Side-chain replacements in an antibody Fv modeled against a lasso peptide biosynthesis B2 protein

The target was an actinomycete lasso peptide biosynthesis B2 protein, possibly a single domain of it: MSEPQVMSVDHAAYSVRERVAARCVVRVARILAKRPPRQLRTVVAMLGRGARPATYDEVSRARSAVVNANWLCAGPKGCLPRSIATVLLCRLRGTVPTWCVGVRALPPFGAHAWVAAEGRDVDEPFPPGYHHILISVGPATKERTMP

The starting Fv was: VH: QVQLQQSDAELVKPGASVKISCKASGYTSNVMYVHWVKQKPEQGLEWIGYIADSLDEIKYNEKFKGKATLTADKSSSTAYMQLNSLTSEDSAVYFCKMGPAGYWGQGTTLTVSS VL: DIVMTQSQKFMSTSLGNRVSVTCKASQNVGAAVAWFQQKPGQSPKTLIYSASSRVSGVPDRFTGSGSGTDFTLTINNVQSEDLAEYFCQQYLRVPFTFGGGTKLEIK

In silico complex, binder last:
């Protein structure tokens, strides 16, 4: 017996309010993504004040909502606004993930931005150590804490 | 294929400065990400620092702060390391490499002699 | 600073044998470890990154394993051209420290 493909499962998983919130944070994130890296690091650090560390599942759910809300965030060129929007959406829910920016450990280089929780990269296809992490902002931990 | 060509060997006097270049060919990325490494025969490999130009990130090993200055010119695909106030302890082979796990340059031998 | 320790400075083996070069980190570095080969008179060449990923063009007989603090480079079916010094390096936290090296001698 084959499982039927349910085309609207993701829509059923998100209320209208959640879908609207995700679209709003994506618009804000796209504006923020135009800022220099130092300013983004500071903004994300400020957003994390007063928030509890997000769990892996909380970050994964927020990230999925962001990707579902804007197809540009689903593509390879959308990693920066996707990561920022995920931080913003988590913050609206009272939590903060770890925000990361890095480059491949070897050429060809490209900058990549993502989120992590509980010491794990959330929904990224790359193995550990594939990127050298240049910026890490999030809840205090010895392995991925802010400098 | 990416290749890193470093500037020629240098023989300099104590107290001088030197600027070692590292030119990447076959490199098409919009990120210039270069590390520098010092090698002395009896002391192994020491990481000096990196420059990731497009991300405006430069990091130094604390041991080399004040000794080394890293710059890059993305238009020429060239990274530079300037070493200041040279002493005999700076005599070594210096390598550039593309990222922490990338290709290595051929090395530049620096000899500081009185 | 994270200290990378290669406890064996010298190793000697025969052609066709299997050897393992070990590297221990003083702190958890995840999988952010690379292995380099340096033949006499040459610049280093990257063999392994991400603890276990082989760089394109590196022979299959080189394998990397480990995560966290304990890492191993294994050379199967050792060849005469494998005469070299082997270094590990962590690239998780600045400064990106190297191991002291392991010189492989082929008899």
């Amino acid at each position: 017996m084959s499982e039927p493909q349910v085309m609207s499962v993701d829509h059923a998983a998100y209320s209208v309010r959640e879908r609207v919130a995700a679209r709003c944070v994506v618009r804000v994130a796209r504006i923020l993504a135009k800022r220099p890296p130092r300013q983004l690091r500071t903004v994300v650090a400020m957003l994390g004040r007063g928030a509890r560390p997000a769990t892996y599942d909380e970050v994964s759910r927020a990230r999925s909502a962001v990707v579902n809300a804007n197809w540009l965030c689903a593509g390879p060129k959308g990693c920066l606004p996707r990561s920022i929007a995920t931080v913003l959406l988590c913050r609206l829910r009272g939590t903060v993930p770890t925000w990361c920016v890095g480059v491949r450990a070897l050429p060809p280089f490209g900058a990549h931005a993502w989120v992590a929780a509980e010491g794990r990269d959330v929904d990224e296809p790359f193995p550990p150590g594939y990127h050298h992490i240049l910026i890490s902002v999030g809840p205090a931990t010895k392995e991925r804490t802010m400098p | 294929q990416v290749q890193l060509q470093q500037s020629d060997a240098e023989l300099v006097k104590p107290g001088a400065s030197v600027k070692i270049s590292c030119k990447a060919s076959g490199y098409t990325s919009n990120v210039m990400y270069v590390h520098w490494v010092k090698q002395k025969p009896e002391q192994g490999l020491e990481w000096i620092g990196y420059i990731a130009d497009s991300l405006d990130e430069i990091k130094y090993n604390e041991k080399f702060k004040g000794k080394a200055t890293l710059t890059a010119d993305k238009s020429s695909s060239t990274a530079y390391m300037q070493l200041n106030s040279l002493t005999s302890e700076d005599s070594a082979v210096y390598f550039c490499k593309m990222g922490p796990a990338g290709y290595w340059g051929q090395g530049t031998t620096l000899t500081v002699s009185s | 600073d994270i200290v990378m320790t290669q406890s064996q400075k010298f190793m000697s083996t025969s052609l066709g044998n299997r050897v393992s070069v070990t590297c221990k980190a003083s702190q958890n570095v995840g999988a952010a470890v690379a292995w380099f080969q340096q033949k006499p008179g040459q610049s280093p060449k990257t063999l392994i990154y991400s603890a276990s990923s082989r760089v394109s063009g590196v022979p299959d007989r080189f394998t990397g394993s480990g995560s966290g603090t304990d890492f191993t480079l294994t050379i199967n079916n050792v060849q005469s051209e494998d005469l070299a010094e082997y270094f590990c390096q962590q690239y998780l936290r600045v400064p990106f420290t190297f191991g002291g090296g392991t010189k492989l001698e082929i008899k």

The VH loops lay over strand residues Val103, His132 and Leu134 of the target and its loop from Ala105 to Phe109, while VL reached Pro128 and Gly129. Antibody residues are marked VH or VL and numbered sequentially along each chain; unmarked residues are the target's. All complexes were modeled, and the binding outcomes were predicted from them, not measured.

The first mutant combined VH Pro100 to Ile with VL Phe96 to Asn and was predicted to boost binding. In CDR-H3, the isoleucine kept proline's contacts with Ala105 and His132 and added a backbone hydrogen bond to Ala105, plausibly because proline lacks an amide hydrogen. The asparagine in CDR-L3 largely withdrew from His132. Both were kept, their contributions unresolved.

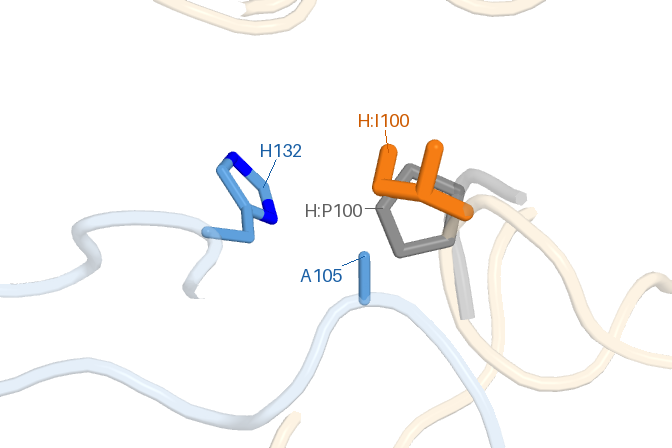
VH Pro100 to Ile beside Ala105 and His132, with the old side chain gray, the new one orange and target residues blue. Each close-up shows one of several predicted models, with close polar atoms joined by dashes; only those that persist from model to model count as bonds in the text.

VH Ile100 to Thr was predicted to diminish binding relative to that new best design. Threonine hydrogen-bonded to His132 but lost the packing against it and the backbone bond to Ala105, suggesting that nonpolar bulk served better here than a hydroxyl.

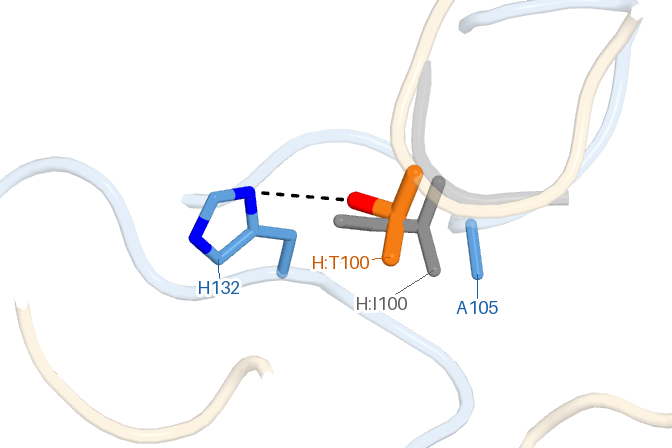
VH Ile100 to Thr beside Ala105 and His132.

With VL Ala31 to Gly, in CDR-L1, the prediction was a boost in binding. Alanine had rested against Pro128, whereas glycine only grazed Pro128 and Gly129, and VH Leu55 now reached Pro37. Removing the methyl may have let the Fv settle more comfortably. The glycine was retained.

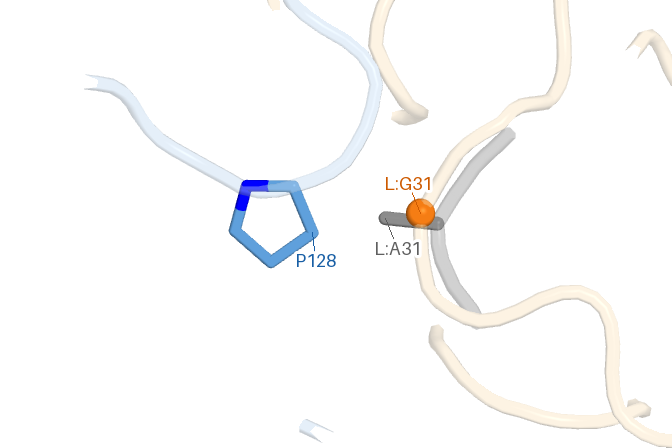
VL Ala31 to Gly beside Pro128.

Pairing VH Asp56 to Leu with VH Gly99 to Asn was predicted to diminish binding sharply. The aspartate in CDR-H2 had hydrogen-bonded to Arg38, and the glycine in CDR-H3 had skirted Ala105 and Phe109. The mutant could not be placed reliably, so a lost polar contact and crowding remained only possibilities.

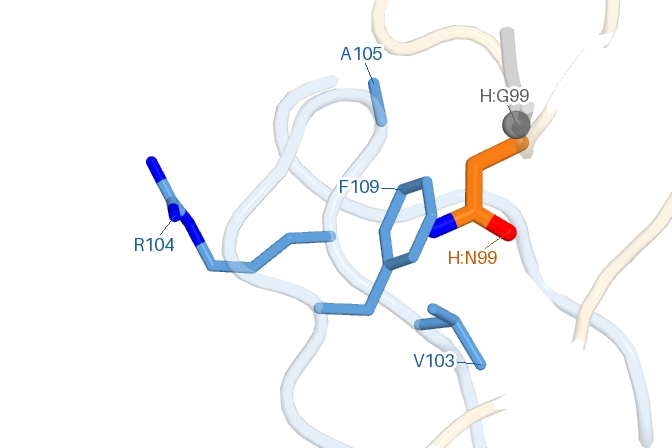
VH Gly99 to Asn, overlaid on the earlier pose, with Val103, Arg104, Ala105 and Phe109.

VH Ser29 to Gln together with VL Gly31 to Leu was predicted to diminish binding greatly. The glutamine in CDR-H1 met Pro108 and hydrogen-bonded to the backbone of Phe109, which serine had only brushed, and the leucine leaned on Pro128. These added contacts did not explain the loss, though bulk beside Pro128 was one suspect.

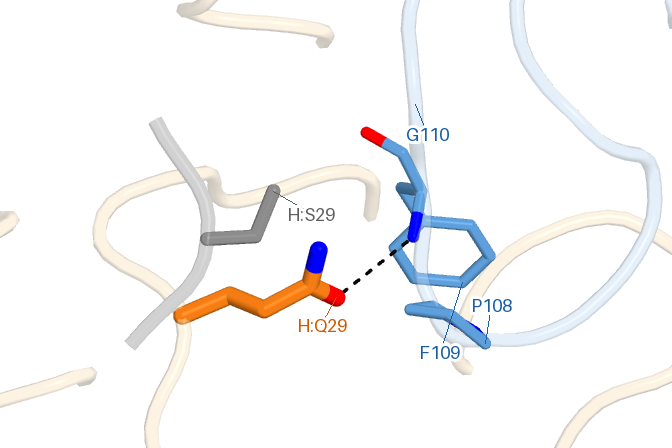
VH Ser29 to Gln near Pro108, Phe109 and Gly110.

A mutant carrying VH Ser29 to Glu and VH Ala101 to Thr was predicted to diminish binding. The glutamate touched Pro108. In CDR-H3, threonine added a hydrogen bond to Ala105 but gave up alanine's contact with Leu106, and VH Ile100 lost its backbone bond to Ala105. The branched side chain may have shifted the loop.

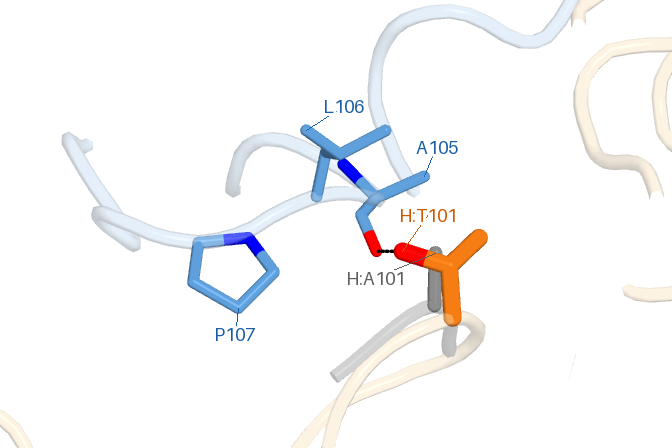
VH Ala101 to Thr beside Ala105, Leu106 and Pro107.

Replacing the framework residue VL Tyr49 with Asp was predicted to diminish binding. The ring had covered Ala105 and Leu106, while aspartate scarcely reached Ala105. A short, charged group was probably a poor partner for this nonpolar patch.

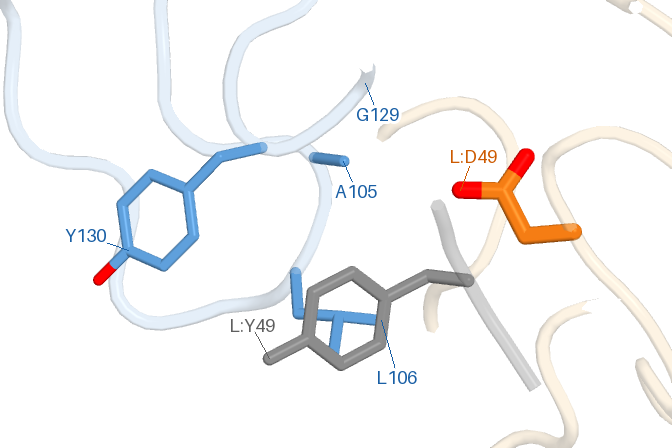
VL Tyr49 to Asp with Ala105, Leu106, Gly129 and Tyr130.

VL Gly31 to Ser diminished predicted binding. Serine restored contact with Pro128, yet, like alanine, fared worse than glycine. Together with the leucine mutant, this suggested that a side chain here got in the way.

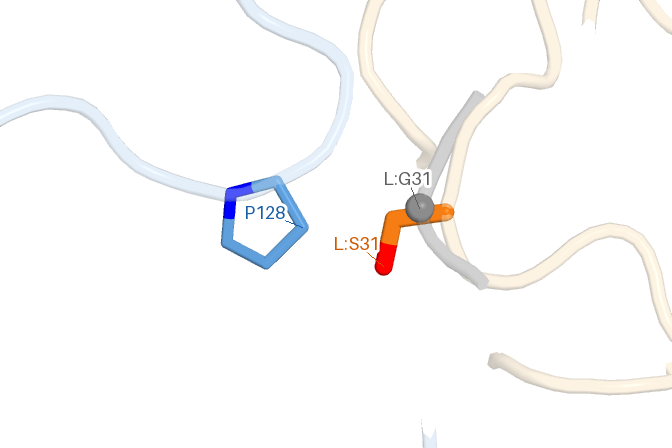
VL Gly31 to Ser beside Pro128.

For VL Ser50 to Val with VL Asn96 to Thr, predicted binding diminished steeply. Valine in CDR-L2 touched Gly129 and Tyr130 but could not make serine's hydrogen bond to the Pro128 backbone. Threonine stayed as marginal to His132 as asparagine had been, making the lost bond the likelier cause.

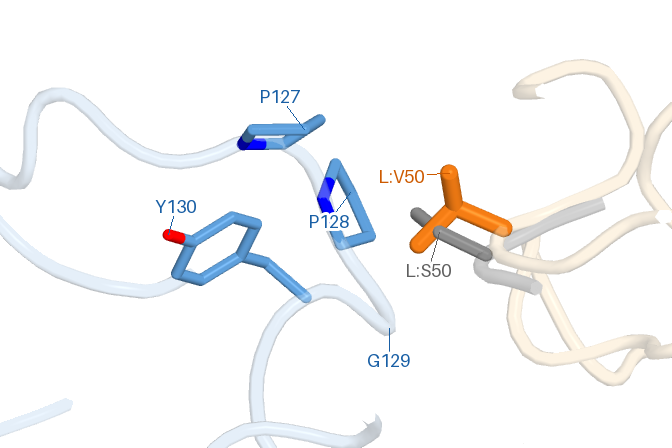
VL Ser50 to Val beside Pro127, Pro128, Gly129 and Tyr130.

VL Ser50 to Val, now with VL Arg93 to Gln, was predicted to diminish binding severely. The glutamine in CDR-L3 removed a positive charge from near Arg144, which should have eased repulsion, and made no lasting contact. Valine again forfeited the Pro128 bond, strengthening the suspicion against it.

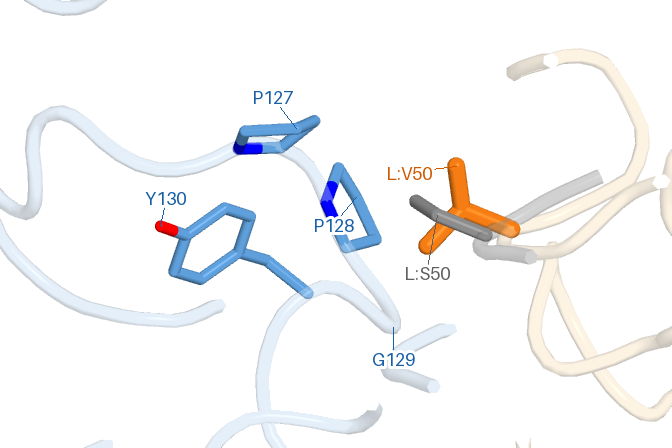
VL Ser50 to Val in this mutant, with Pro127, Pro128, Gly129 and Tyr130.

The combination of VH Glu57 to Met and VH Ala101 to Val was predicted to diminish binding. Methionine in CDR-H2 lay against Leu134 and Ile135 but abandoned glutamate's salt bridges to Arg38 and Arg41. Valine preserved alanine's contacts, while VH Leu55 lost Pro37, Val101 and Leu134. Either replacement could have been responsible.

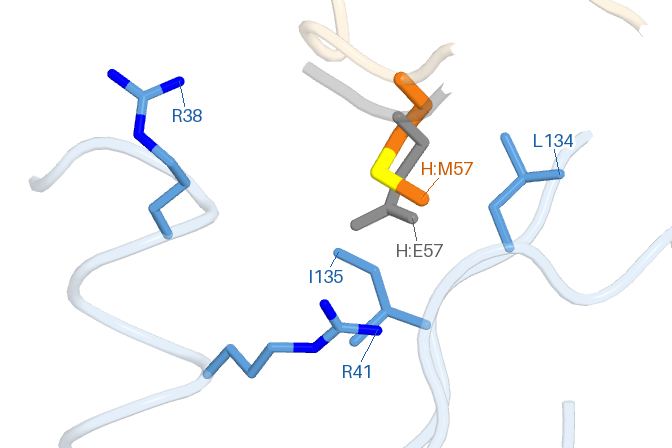
VH Glu57 to Met among Arg38, Arg41, Leu134 and Ile135.

VH Leu55 to Phe with VL Gly30 to Arg was predicted to boost binding. The ring in CDR-H2 left Pro37, kept Val101 and Leu134, and extended to Val103 and Ala111, covering more of the hydrophobic strand surface. In CDR-L1, arginine hydrogen-bonded to the Gly119 backbone, where glycine had made no lasting contact. Both entered the best design so far.

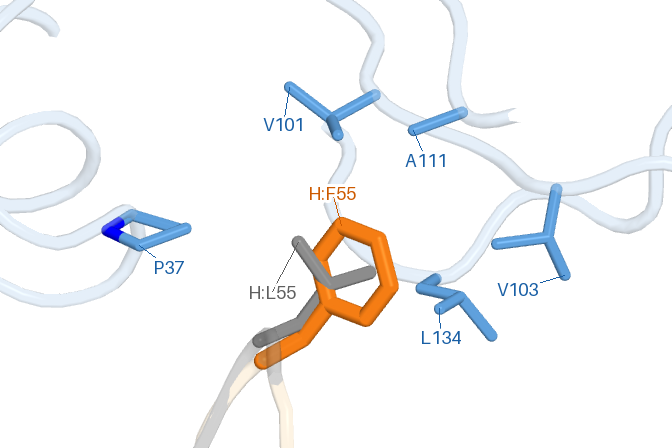
VH Leu55 to Phe with Pro37, Val101, Val103, Ala111 and Leu134.

Introducing VH Gly102 to Ile and VL Ser50 to Phe was predicted to diminish binding markedly. Both larger side chains reached Leu106, and the phenylalanine also met Gly129 and Tyr130, but the Pro128 hydrogen bond disappeared. VH Val31 and VH Tyr33 lost Phe109, so crowding may also have displaced the interface.

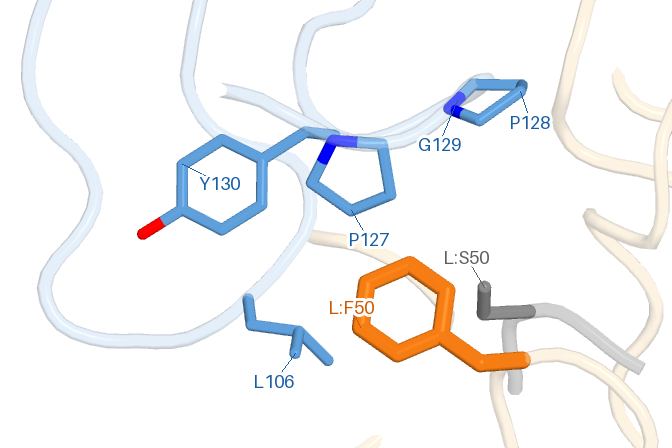
VL Ser50 to Phe, with the old binder overlaid on the new pose, near Leu106 and Pro127 through Tyr130.

VH Tyr33 to Val, in CDR-H1, boosted predicted binding. Valine kept Val103 and Leu134 while surrendering Phe109 and His132, including a hydrogen bond to the histidine. Meanwhile VH Tyr103 gained Pro107 and Phe109, and VH Asp56 bonded to the Arg38 backbone. The smaller residue perhaps let its neighbors seat better, and it was carried forward.

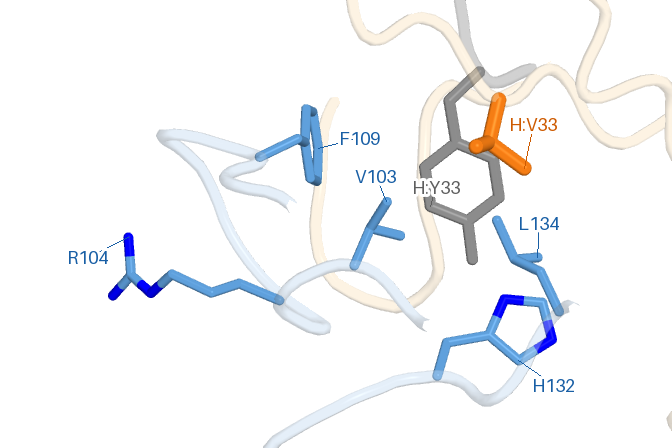
VH Tyr33 to Val with Val103, Arg104, Phe109, His132 and Leu134.

VL Ala32 to Ser left predicted binding essentially unchanged. Both residues only skimmed Gly129 from CDR-L1, and the hydroxyl found no target partner. Alanine stayed.

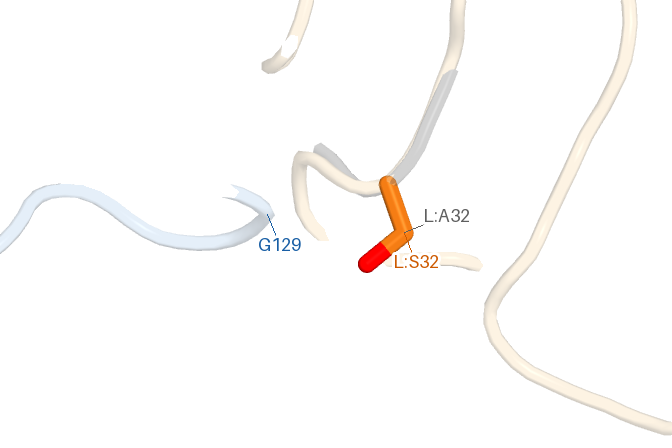
VL Ala32 to Ser near Gly129.

For VH Glu57 to Val, binding was predicted to stay about the same. Valine held Ile135 but lost the Arg41 salt bridge, while the backbones of VH Phe55 and VH Asp56 picked up hydrogen bonds to Arg41, possibly compensating. Glutamate was kept, although its charge appeared dispensable.

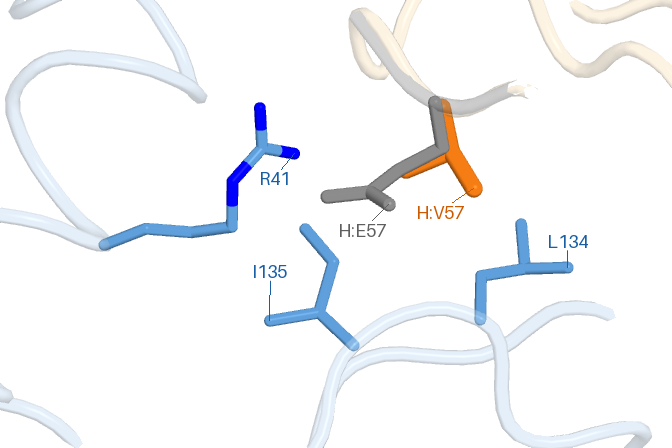
VH Glu57 to Val with Arg41, Leu134 and Ile135.

Reverting VH Phe55 to Leu was predicted to diminish binding. Leucine retained Leu134 but lost Val101, Val103 and Ala111, and VH Asp56 came away from Arg38. This single replacement showed that the ring mattered in its own right.

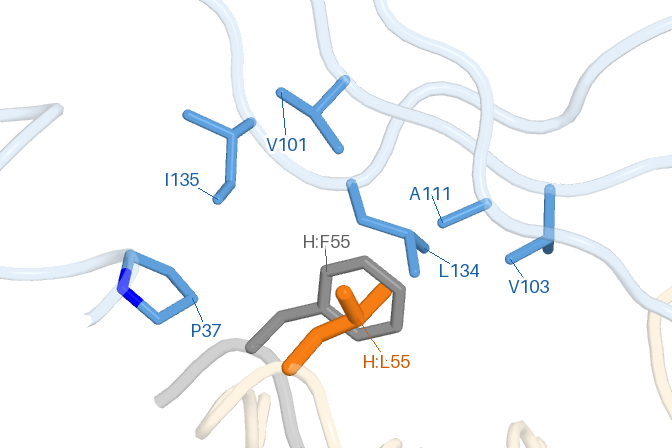
VH Phe55 to Leu with Pro37, Val101, Val103, Ala111, Leu134 and Ile135.

The best design overall carried VH Val33, Phe55 and Ile100 and VL Arg30, Gly31 and Asn96. It had a confidently modeled interface and was predicted to bind far better than the starting Fv: VH: QVQLQQSDAELVKPGASVKISCKASGYTSNVMVVHWVKQKPEQGLEWIGYIADSFDEIKYNEKFKGKATLTADKSSSTAYMQLNSLTSEDSAVYFCKMGIAGYWGQGTTLTVSS VL: DIVMTQSQKFMSTSLGNRVSVTCKASQNVRGAVAWFQQKPGQSPKTLIYSASSRVSGVPDRFTGSGSGTDFTLTINNVQSEDLAEYFCQQYLRVPNTFGGGTKLEIK

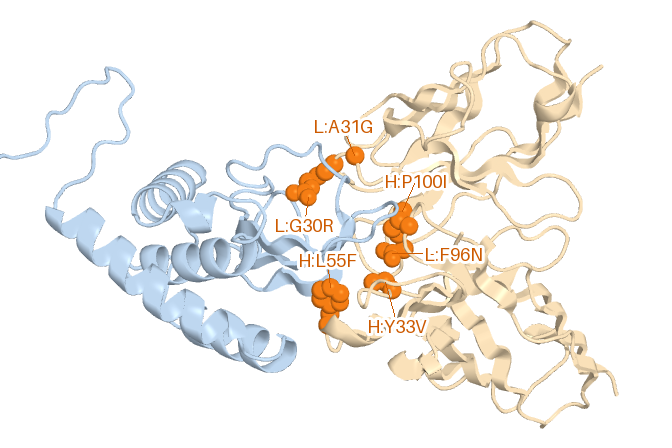
The final complex, with the target pale blue, the binder pale orange and side chains that differ from the start as orange spheres.

For this target, the predictions favor nonpolar cover over Val101, Val103, Ala111 and Leu134, from an aromatic ring at VH 55 and a compact valine at VH 33. Along Ala105 and Leu106 they favor VH Ile100 and VH Ala101, bonded to the Ala105 backbone, with the ring of VL Tyr49 alongside. Near Pro128 they favor small residues: glycine at VL 31 and a hydrogen-bonding serine at VL 50, although the latter was never replaced alone. VH Asp56 and VH Glu57 suit the basic edge at Arg38 and Arg41, but the glutamate's salt bridge seems optional. The predictions argue against side chains at VL 31, larger nonpolar residues at VL 50, aspartate at VL 49 and threonine at VH 100, and against assuming that an extra contact means tighter binding.